Client: The target is the FAD assembly factor SdhE from Oceanospirillaceae: MYSETDIKRLGWHCRRGMLELDVLLAPFLDQRFRSLPYEDQQRFEKLIECEDQDIFAWVMRNSEPEDPELQRIVNVILDDGQV

The starting nanobody, with each chain numbered sequentially, is: QVQLQESGGGLVQAGGSLRLSCAASERTSSIAAVGWFRQGPGKEREFAAAISLKKGTTYYADSVKGRFTISRDNDKNTVYLQMNSLKPDDTAVYYCAASRVGLPVLFTFESIYAYWGQGTQVTVSS

The predicted pose of the binder on its target:
């Protein structure tokens, strides 16, 4: 469902200029995205379209997203065993 | 709010050892990682070491690898930094800091640490 061209496009979106997010999201895309269930791949694409300050607050556990889809993918990214 | 207290700082001769402690207040279940940062005279504060509290994964700055060991005692809500083979360049104020995020890729960033201690002075004489 996601082609290598699609993944390259997502890679450009992961370059955000906020270094904490760049070092989190870009390796996740590179190393873990391809092995995700399709639904989690869609959730990741949705996540990276959000504002940097929102994504940062969620990954720092300063707040939680209202959207359960975003809640799911944030938890997937933050699992210590999958980094 | 989490309160952090450092202890164990002091004066030591080059080649010596010190153990720093970072004690957290009660109700530390929201803390996923503890890190140590240091600020030497006239320098910017820099990362030294960190540990994930759930998995015990450790991460060290290159300047301290092989000499410093970070460890945890979950029963006492305490994290330790064992500093061996100390050098004059290790002279600094050492701060412990705590994060709600236990991902090693983020440990070097001060911005992920929500709670900070007041610091403890370590002075290494030649």
């Amino acid at each position: 469902m996601y082609s290598e061209t699609d993944i390259k496009r997502l890679g450009w979106h992961c370059r955000r200029g906020m270094l904490e997010l760049d070092v989190l999201l870009a390796p996740f895309l590179d190393q873990r995205f391809r092995s995700l269930p399709y639904e989690d791949q869609q959730r990741f694409e949705k996540l990276i379209e959000c504002e940097d300050q929102d994504i940062f607050a969620w990954v720092m556990r300063n707040s939680e997203p209202e959207d359960p889809e975003l809640q799911r993918i944030v938890n997937v990214i933050l699992d210590d065993g999958q980094v | 709010q989490v309160q952090l207290q450092e202890s164990g700082g002091g004066l030591v001769q080059a080649g010596g050892s010190l153990r720093l402690s970072c004690a957290a207040s009660e109700r530390t279940s929201s803390i996923a990682a503890v890190g140590w940062f240091r600020q030497g005279p006239g320098k910017e504060r820099e990362f030294a070491a960190a540990i994930s509290l759930k998995k015990g994964t450790t991460y060290y700055a290159d300047s301290v690898k092989g000499r410093f060991t970070i460890s945890r005692d979950n029963d006492k809500n305490t994290v330790y930094l064992q500093m061996n083979s100390l050098k004059p360049d290790d002279t600094a104020v050492y701060y412990c800091a705590a994060s709600r995020v236990g991902l090693p890729v983020l440990f070097t960033f001060e911005s992920i640490y929500a709670y900070w201690g007041q610091g403890t002075q370590v002075t290494v004489s030649s």

Consultant: All structures and binding outcomes discussed here are computed, not measured.

Client: What does the first trial, L106D+I112L, do?

Consultant: It is predicted to bind far worse, with no reliable pose. In the starting CDR3, L106 packs against target E20 and I112 against target M60. Aspartate may be repelled by E20, though either substitution could be responsible.

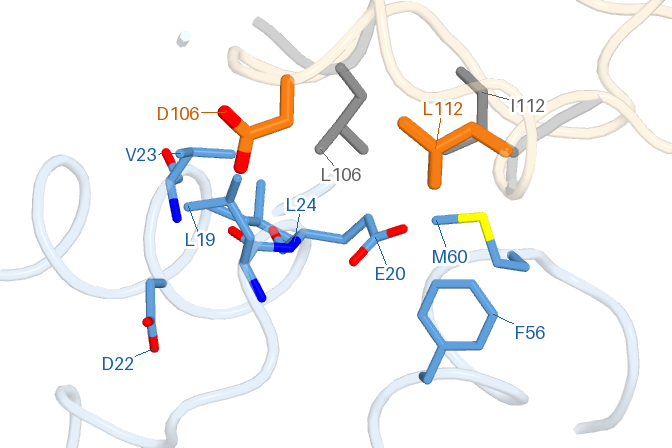
L106D+I112L overlaid on the earlier pose near target E20 and M60, with old side chains gray, new ones orange and target residues blue. In every panel, a dashed line is a polar contact in that particular model; the description keeps to bonds found in a majority of the models.

Client: And R100K+I112K?

Consultant: The pair is predicted to impair binding severely, leaving the pose uncertain. Originally, R100 in CDR3 touches target R61 and hydrogen-bonds to target N62. Lysine keeps that position's charge, but at 112 it puts a charge where the greasy target M60 was met, a plausible liability.

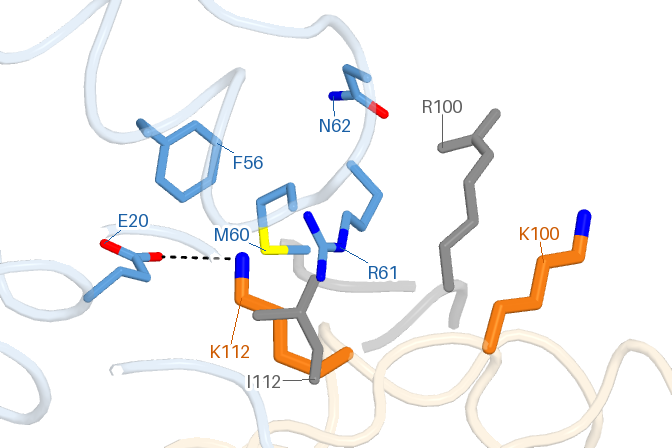
R100K+I112K near target M60, R61 and N62.

Client: What about S111D+I112Y?

Consultant: This is predicted to bind far better and becomes the current lead. In CDR3, S111's hydrogen bond to target E20 gives way to D111 packing against target E20 and F56, despite the neighboring negative charges. Y112 keeps the contact with target M60. Binder L103 gains target L24, while R100 leaves target R61. Extra packing may explain the gain, but neither substitution can take sole credit.

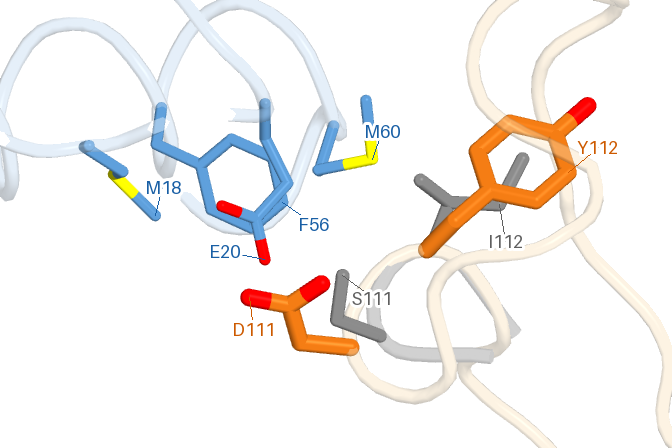
S111D+I112Y beside target E20, F56 and M60.

Client: How does R100I+D111L compare with that?

Consultant: It is predicted to diminish binding sharply, and no dependable pose emerges. Isoleucine cannot make R100's side-chain hydrogen bond to target N62, and leucine replaces the aspartate beside target E20 and F56. Both could matter.

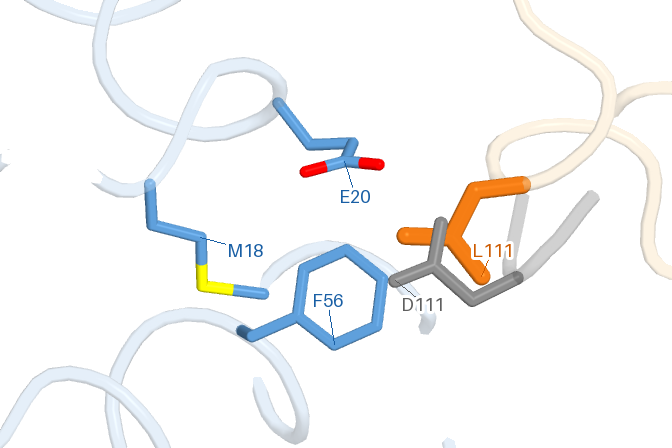
D111L near target M18, E20 and F56.

Client: And Y112W alone?

Consultant: The variant is predicted to bind much worse and cannot be placed reliably. Tyrosine rests against target M60, and the larger tryptophan may simply not fit there.

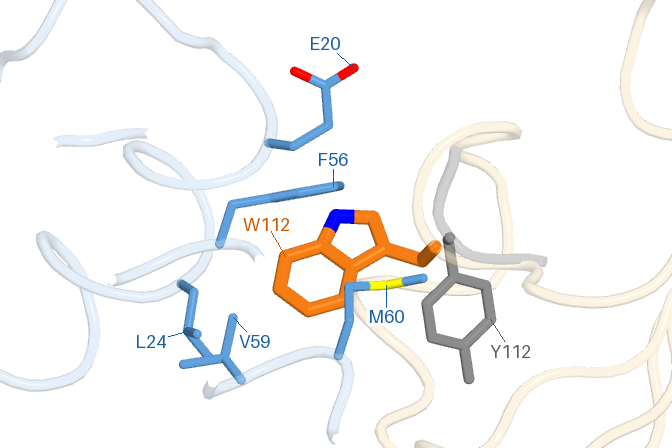
Y112W near target F56, V59 and M60.

Client: What happens with K55R+D111M?

Consultant: Together they are predicted to impair binding greatly. In CDR2, K55 only grazes target Q82, whereas arginine reaches target G81. M111 keeps target E20 but loses F56. Despite new contacts elsewhere, binder L103, V105 and L106 lose target L24, V23 and E20 respectively, suggesting that CDR3 sits less snugly.

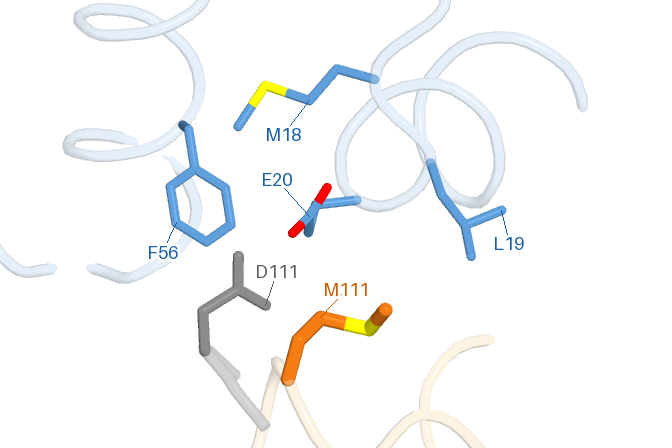
D111M beside target E20 and F56.

Client: And K55I+F109Q?

Consultant: That is predicted to bind far worse, without a trustworthy pose. F109 in CDR3 covers target L19, E20 and V23, a largely nonpolar helical patch poorly suited to glutamine. K55 has little contact to lose, so I suspect F109Q, though it is not isolated.

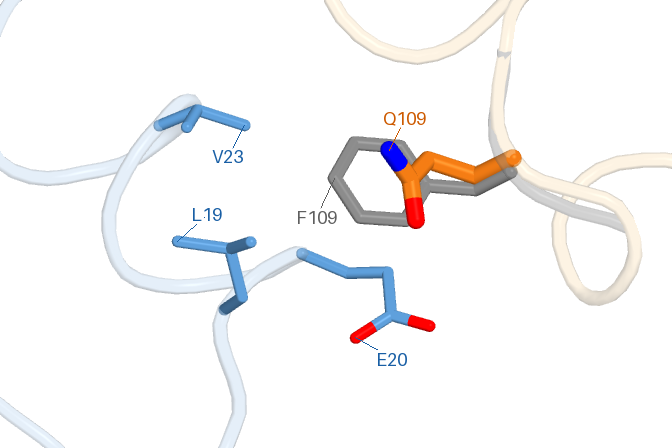
F109Q overlaid on the earlier pose near target L19, E20 and V23.

Client: Next is L103A+D111N.

Consultant: It is predicted to diminish binding drastically, and the pose is unresolved. Alanine is probably too short to bridge target L24 and L78 as L103 does. Asparagine removes the charge beside target E20, but its own effect is unclear.

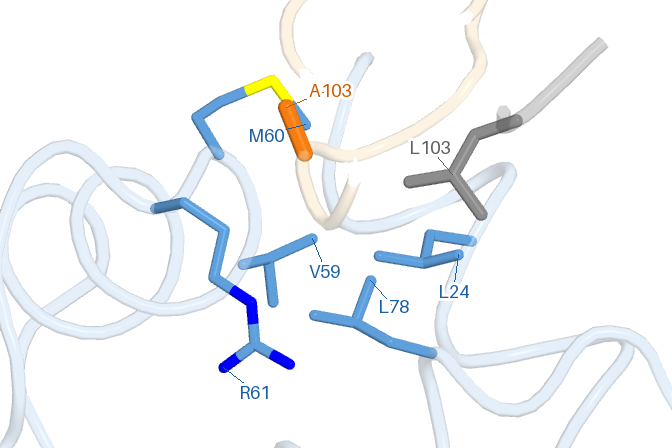
L103A overlaid on the earlier pose near target L24 and L78.

Client: What does D111L do by itself?

Consultant: It is predicted to bind worse. Leucine still touches target E20 and F56, the like-charge pairing disappears, and binder P104 gains target V83, so the contacts do not explain the loss. The milder drop than with R100I+D111L suggests that R100I does additional harm.

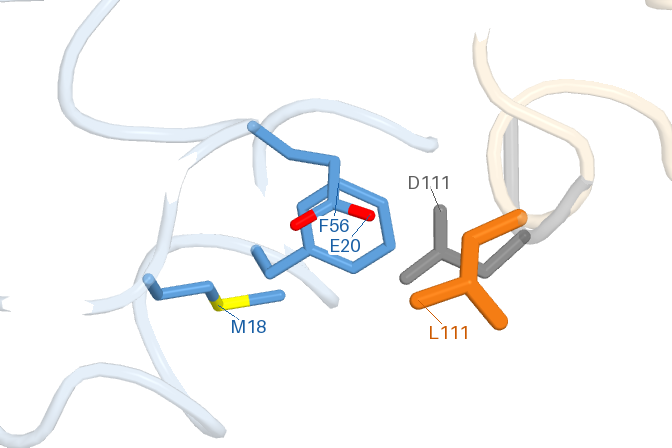
D111L near target E20 and F56.

Client: And G102N+L106K?

Consultant: The combination is predicted to impair binding heavily, with no convincing pose. G102 in CDR3 has no lasting target contact, and asparagine might crowd the loop. Lysine could in principle pair with target E20, but it gives up L106's branched packing surface there.

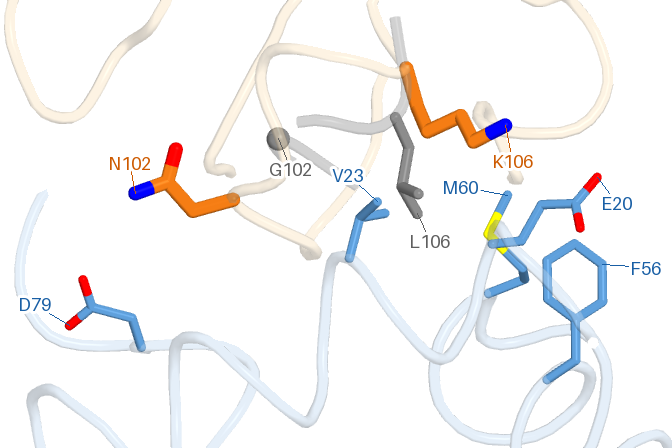
G102N+L106K near target E20, V23 and D79.

Client: How about L103M?

Consultant: This substitution is predicted to diminish binding. Methionine retains target L24 and L78 and adds G81, while binder V101 and L106 gain target L78 and M60 respectively. Those contacts do not account for the decline; perhaps the more flexible chain costs more to hold in place.

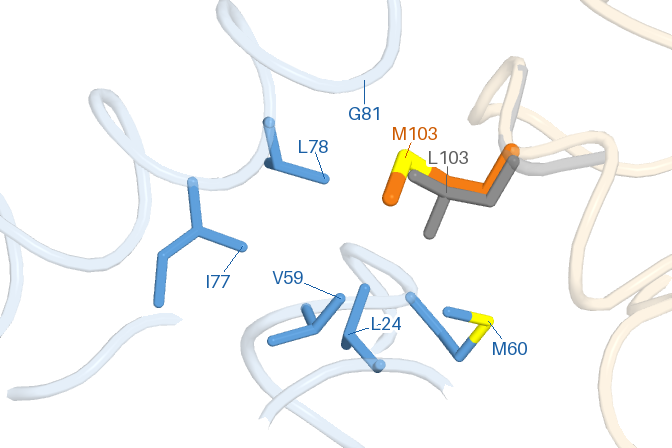
L103M among target L24, L78 and G81.

Client: And G102A?

Consultant: It is predicted to improve binding and becomes the current lead. Where glycine made no steady contact, alanine's backbone hydrogen-bonds to target Q82 and the backbone of target V83. Binder S52 and R100 gain hydrogen bonds to the backbones of target V83 and R61 respectively, and K54 meets target Q82. The methyl group may steady CDR3 in a shape that engages the target's tail.

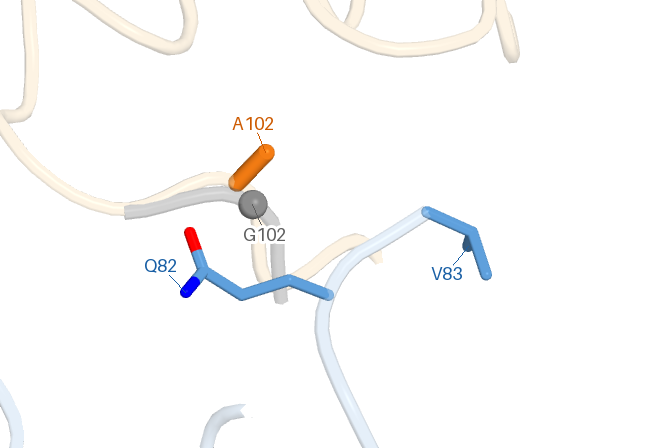
G102A beside target Q82 and V83.

Client: What comes of R100K+Y112I?

Consultant: The pair is predicted to boost binding, making it the current lead. K100 keeps the hydrogen bond to target N62 and packs against target R61 instead of bonding to its backbone. I112, the original residue, touches target F56 as well as M60, which may mean a closer fit than tyrosine's. The credit cannot be divided, but lysine's acceptability here points toward I112K as the earlier problem.

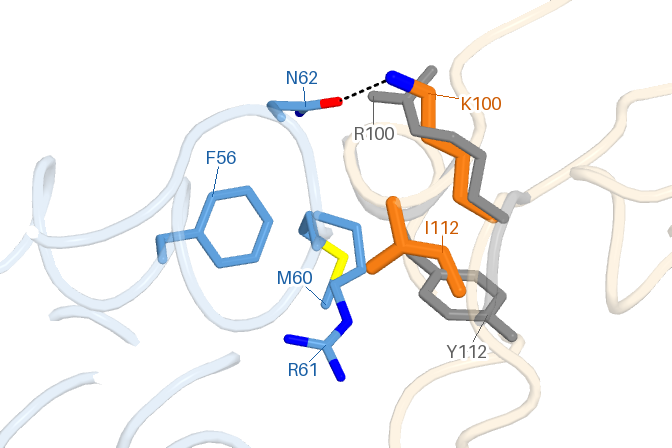
R100K+Y112I near target F56, M60, R61 and N62.

Client: And A32V+L103Q?

Consultant: This is predicted to bind much worse. Valine loses A32's faint CDR1 contact with target Q82. Q103 still touches target L78 and hydrogen-bonds to its backbone, but gives up leucine's contacts with target L24, G81 and Q82. A102 also loses its bond to target Q82. A polar group seems a poor trade for that packing.

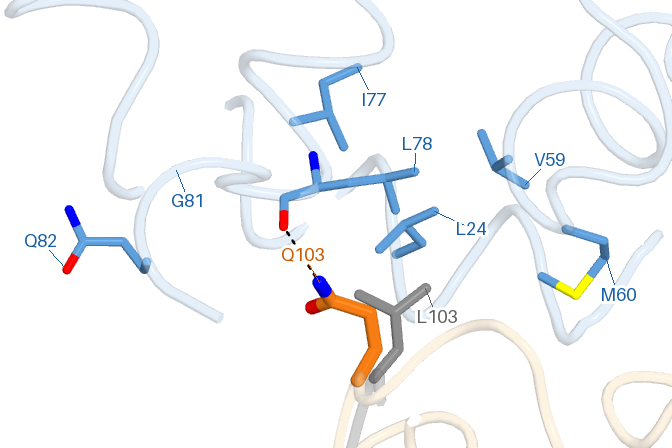
L103Q near target L24, L78, G81 and Q82.

Client: What about S52L+V101I?

Consultant: They are predicted to diminish binding substantially. In CDR2, leucine still touches target V83 but lacks serine's hydrogen bond to its backbone. In CDR3, I101 keeps target M60 and swaps Q82 for R61. Although K55 gains a bond to target V83, A102 loses its bonds to the tail, so the added bulk may displace that segment.

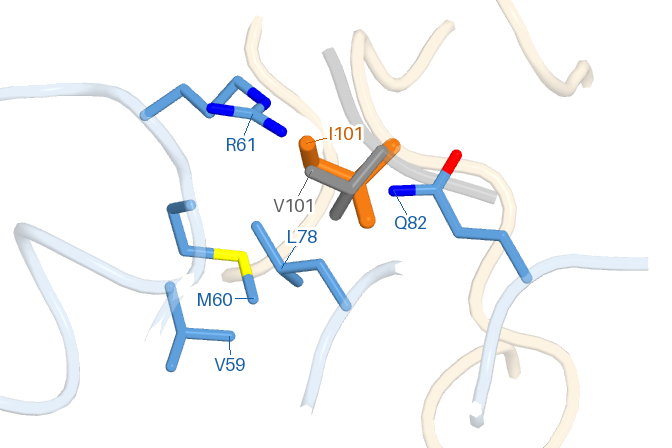
V101I near target M60, R61 and Q82.

Client: And V105T+F109I?

Consultant: That variant is predicted to bind far worse. Threonine at 105 in CDR3 touches target V23 rather than L24. I109 retains only target E20, losing L19 and V23, and K100's bond to target N62 also goes. New contacts elsewhere do not compensate, consistent with this patch favoring a broad ring, though threonine's polarity could contribute.

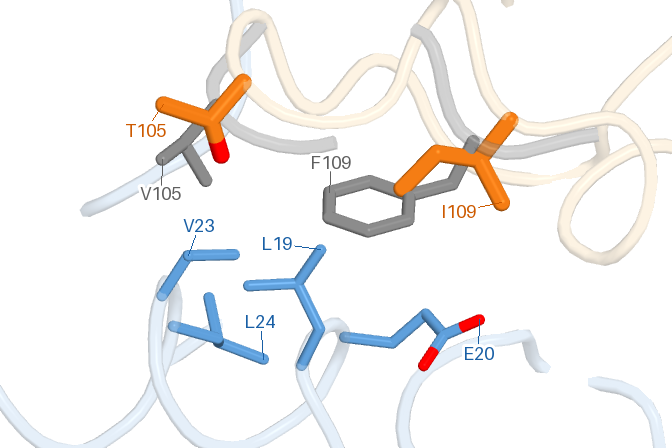
V105T+F109I beside target L19, E20, V23 and L24.

Client: How does K100Y+I112L fare?

Consultant: It is predicted to impair binding. Y100 touches target R61 but loses the hydrogen bond to N62. L112 keeps target M60 but loses F56, and binder L103 slips off target L24. Any of these losses could explain it.

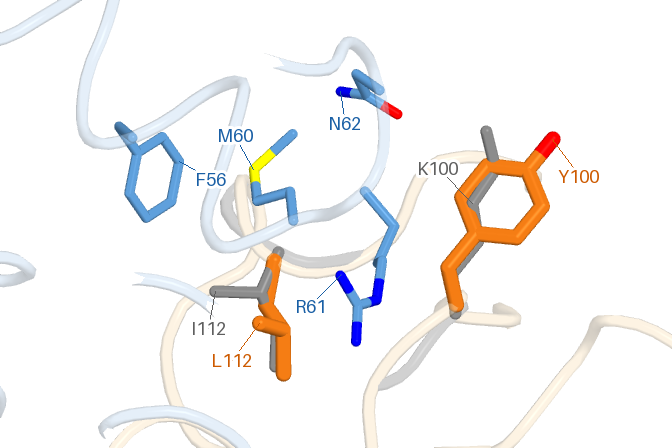
K100Y+I112L near target F56, M60, R61 and N62.

Client: And K55Y+L103F?

Consultant: The result is predicted to bind worse. Y55 touches target V83 just as lysine does, and F103 keeps leucine's partners while adding target M60. The contacts give no clear reason, although the ring may fit that space awkwardly.

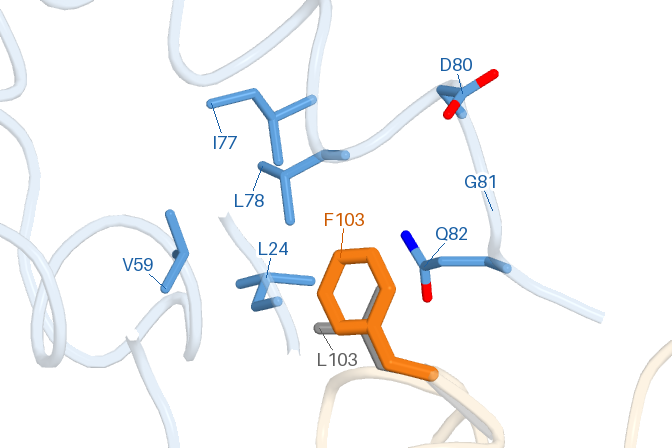
L103F among target L24, L78, G81 and Q82.

Client: What about S52D+V101M?

Consultant: These are predicted to diminish binding steeply, with no credible pose. S52 hydrogen-bonds to target V83, the last residue of the chain shown, whose terminal carboxylate could repel aspartate. Methionine may also crowd the space V101 fills between target M60 and Q82.

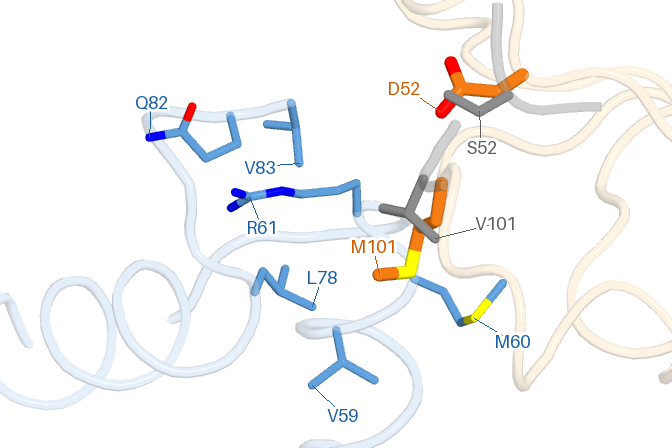
S52D+V101M near target M60, Q82 and V83.

Client: Which design is best overall?

Consultant: The lead reached with R100K+Y112I. It differs from the start by R100K+G102A+S111D and is predicted to bind far better, with a confidently modelled interface. Its sequence is: QVQLQESGGGLVQAGGSLRLSCAASERTSSIAAVGWFRQGPGKEREFAAAISLKKGTTYYADSVKGRFTISRDNDKNTVYLQMNSLKPDDTAVYYCAASKVALPVLFTFEDIYAYWGQGTQVTVSS

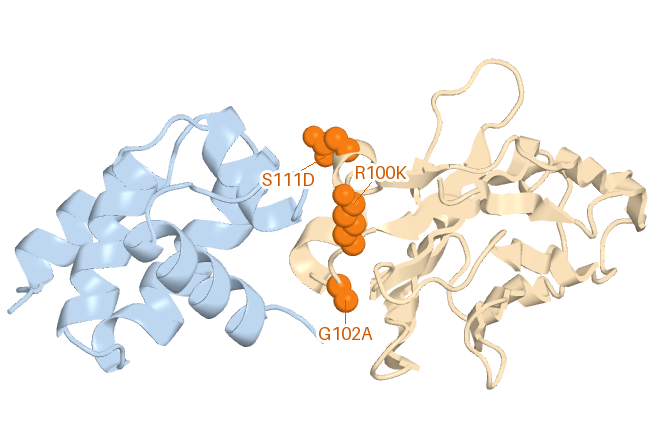
The final complex, with the target pale blue, the binder pale orange and side chains that differ from the start as orange spheres.

Client: So what does this target want from a binder?

Consultant: The predictions favor a CDR3 with well-fitted nonpolar side chains: F109 over target L19, E20 and V23; L103 and V105 against target L24, with L103 also reaching L78; L106 on target E20; V101 on target M60; and I112 across target F56 and M60. Leucine at 103 beats methionine despite making a narrower set of contacts.

Around that core, they favor small residues, A102 and S52, that hydrogen-bond to the target's tail at Q82 and V83, and a long polar side chain at 100, lysine or arginine, reaching target N62. Aspartate is preferred to leucine at 111, even beside target E20.

They disfavor tryptophan at 112, charges at 106 or 112, shrinking L103 or F109 or making them polar, and enlarging S52 or V101. Apart from the tryptophan, those warnings come from paired substitutions, so the blame on any one position is less certain.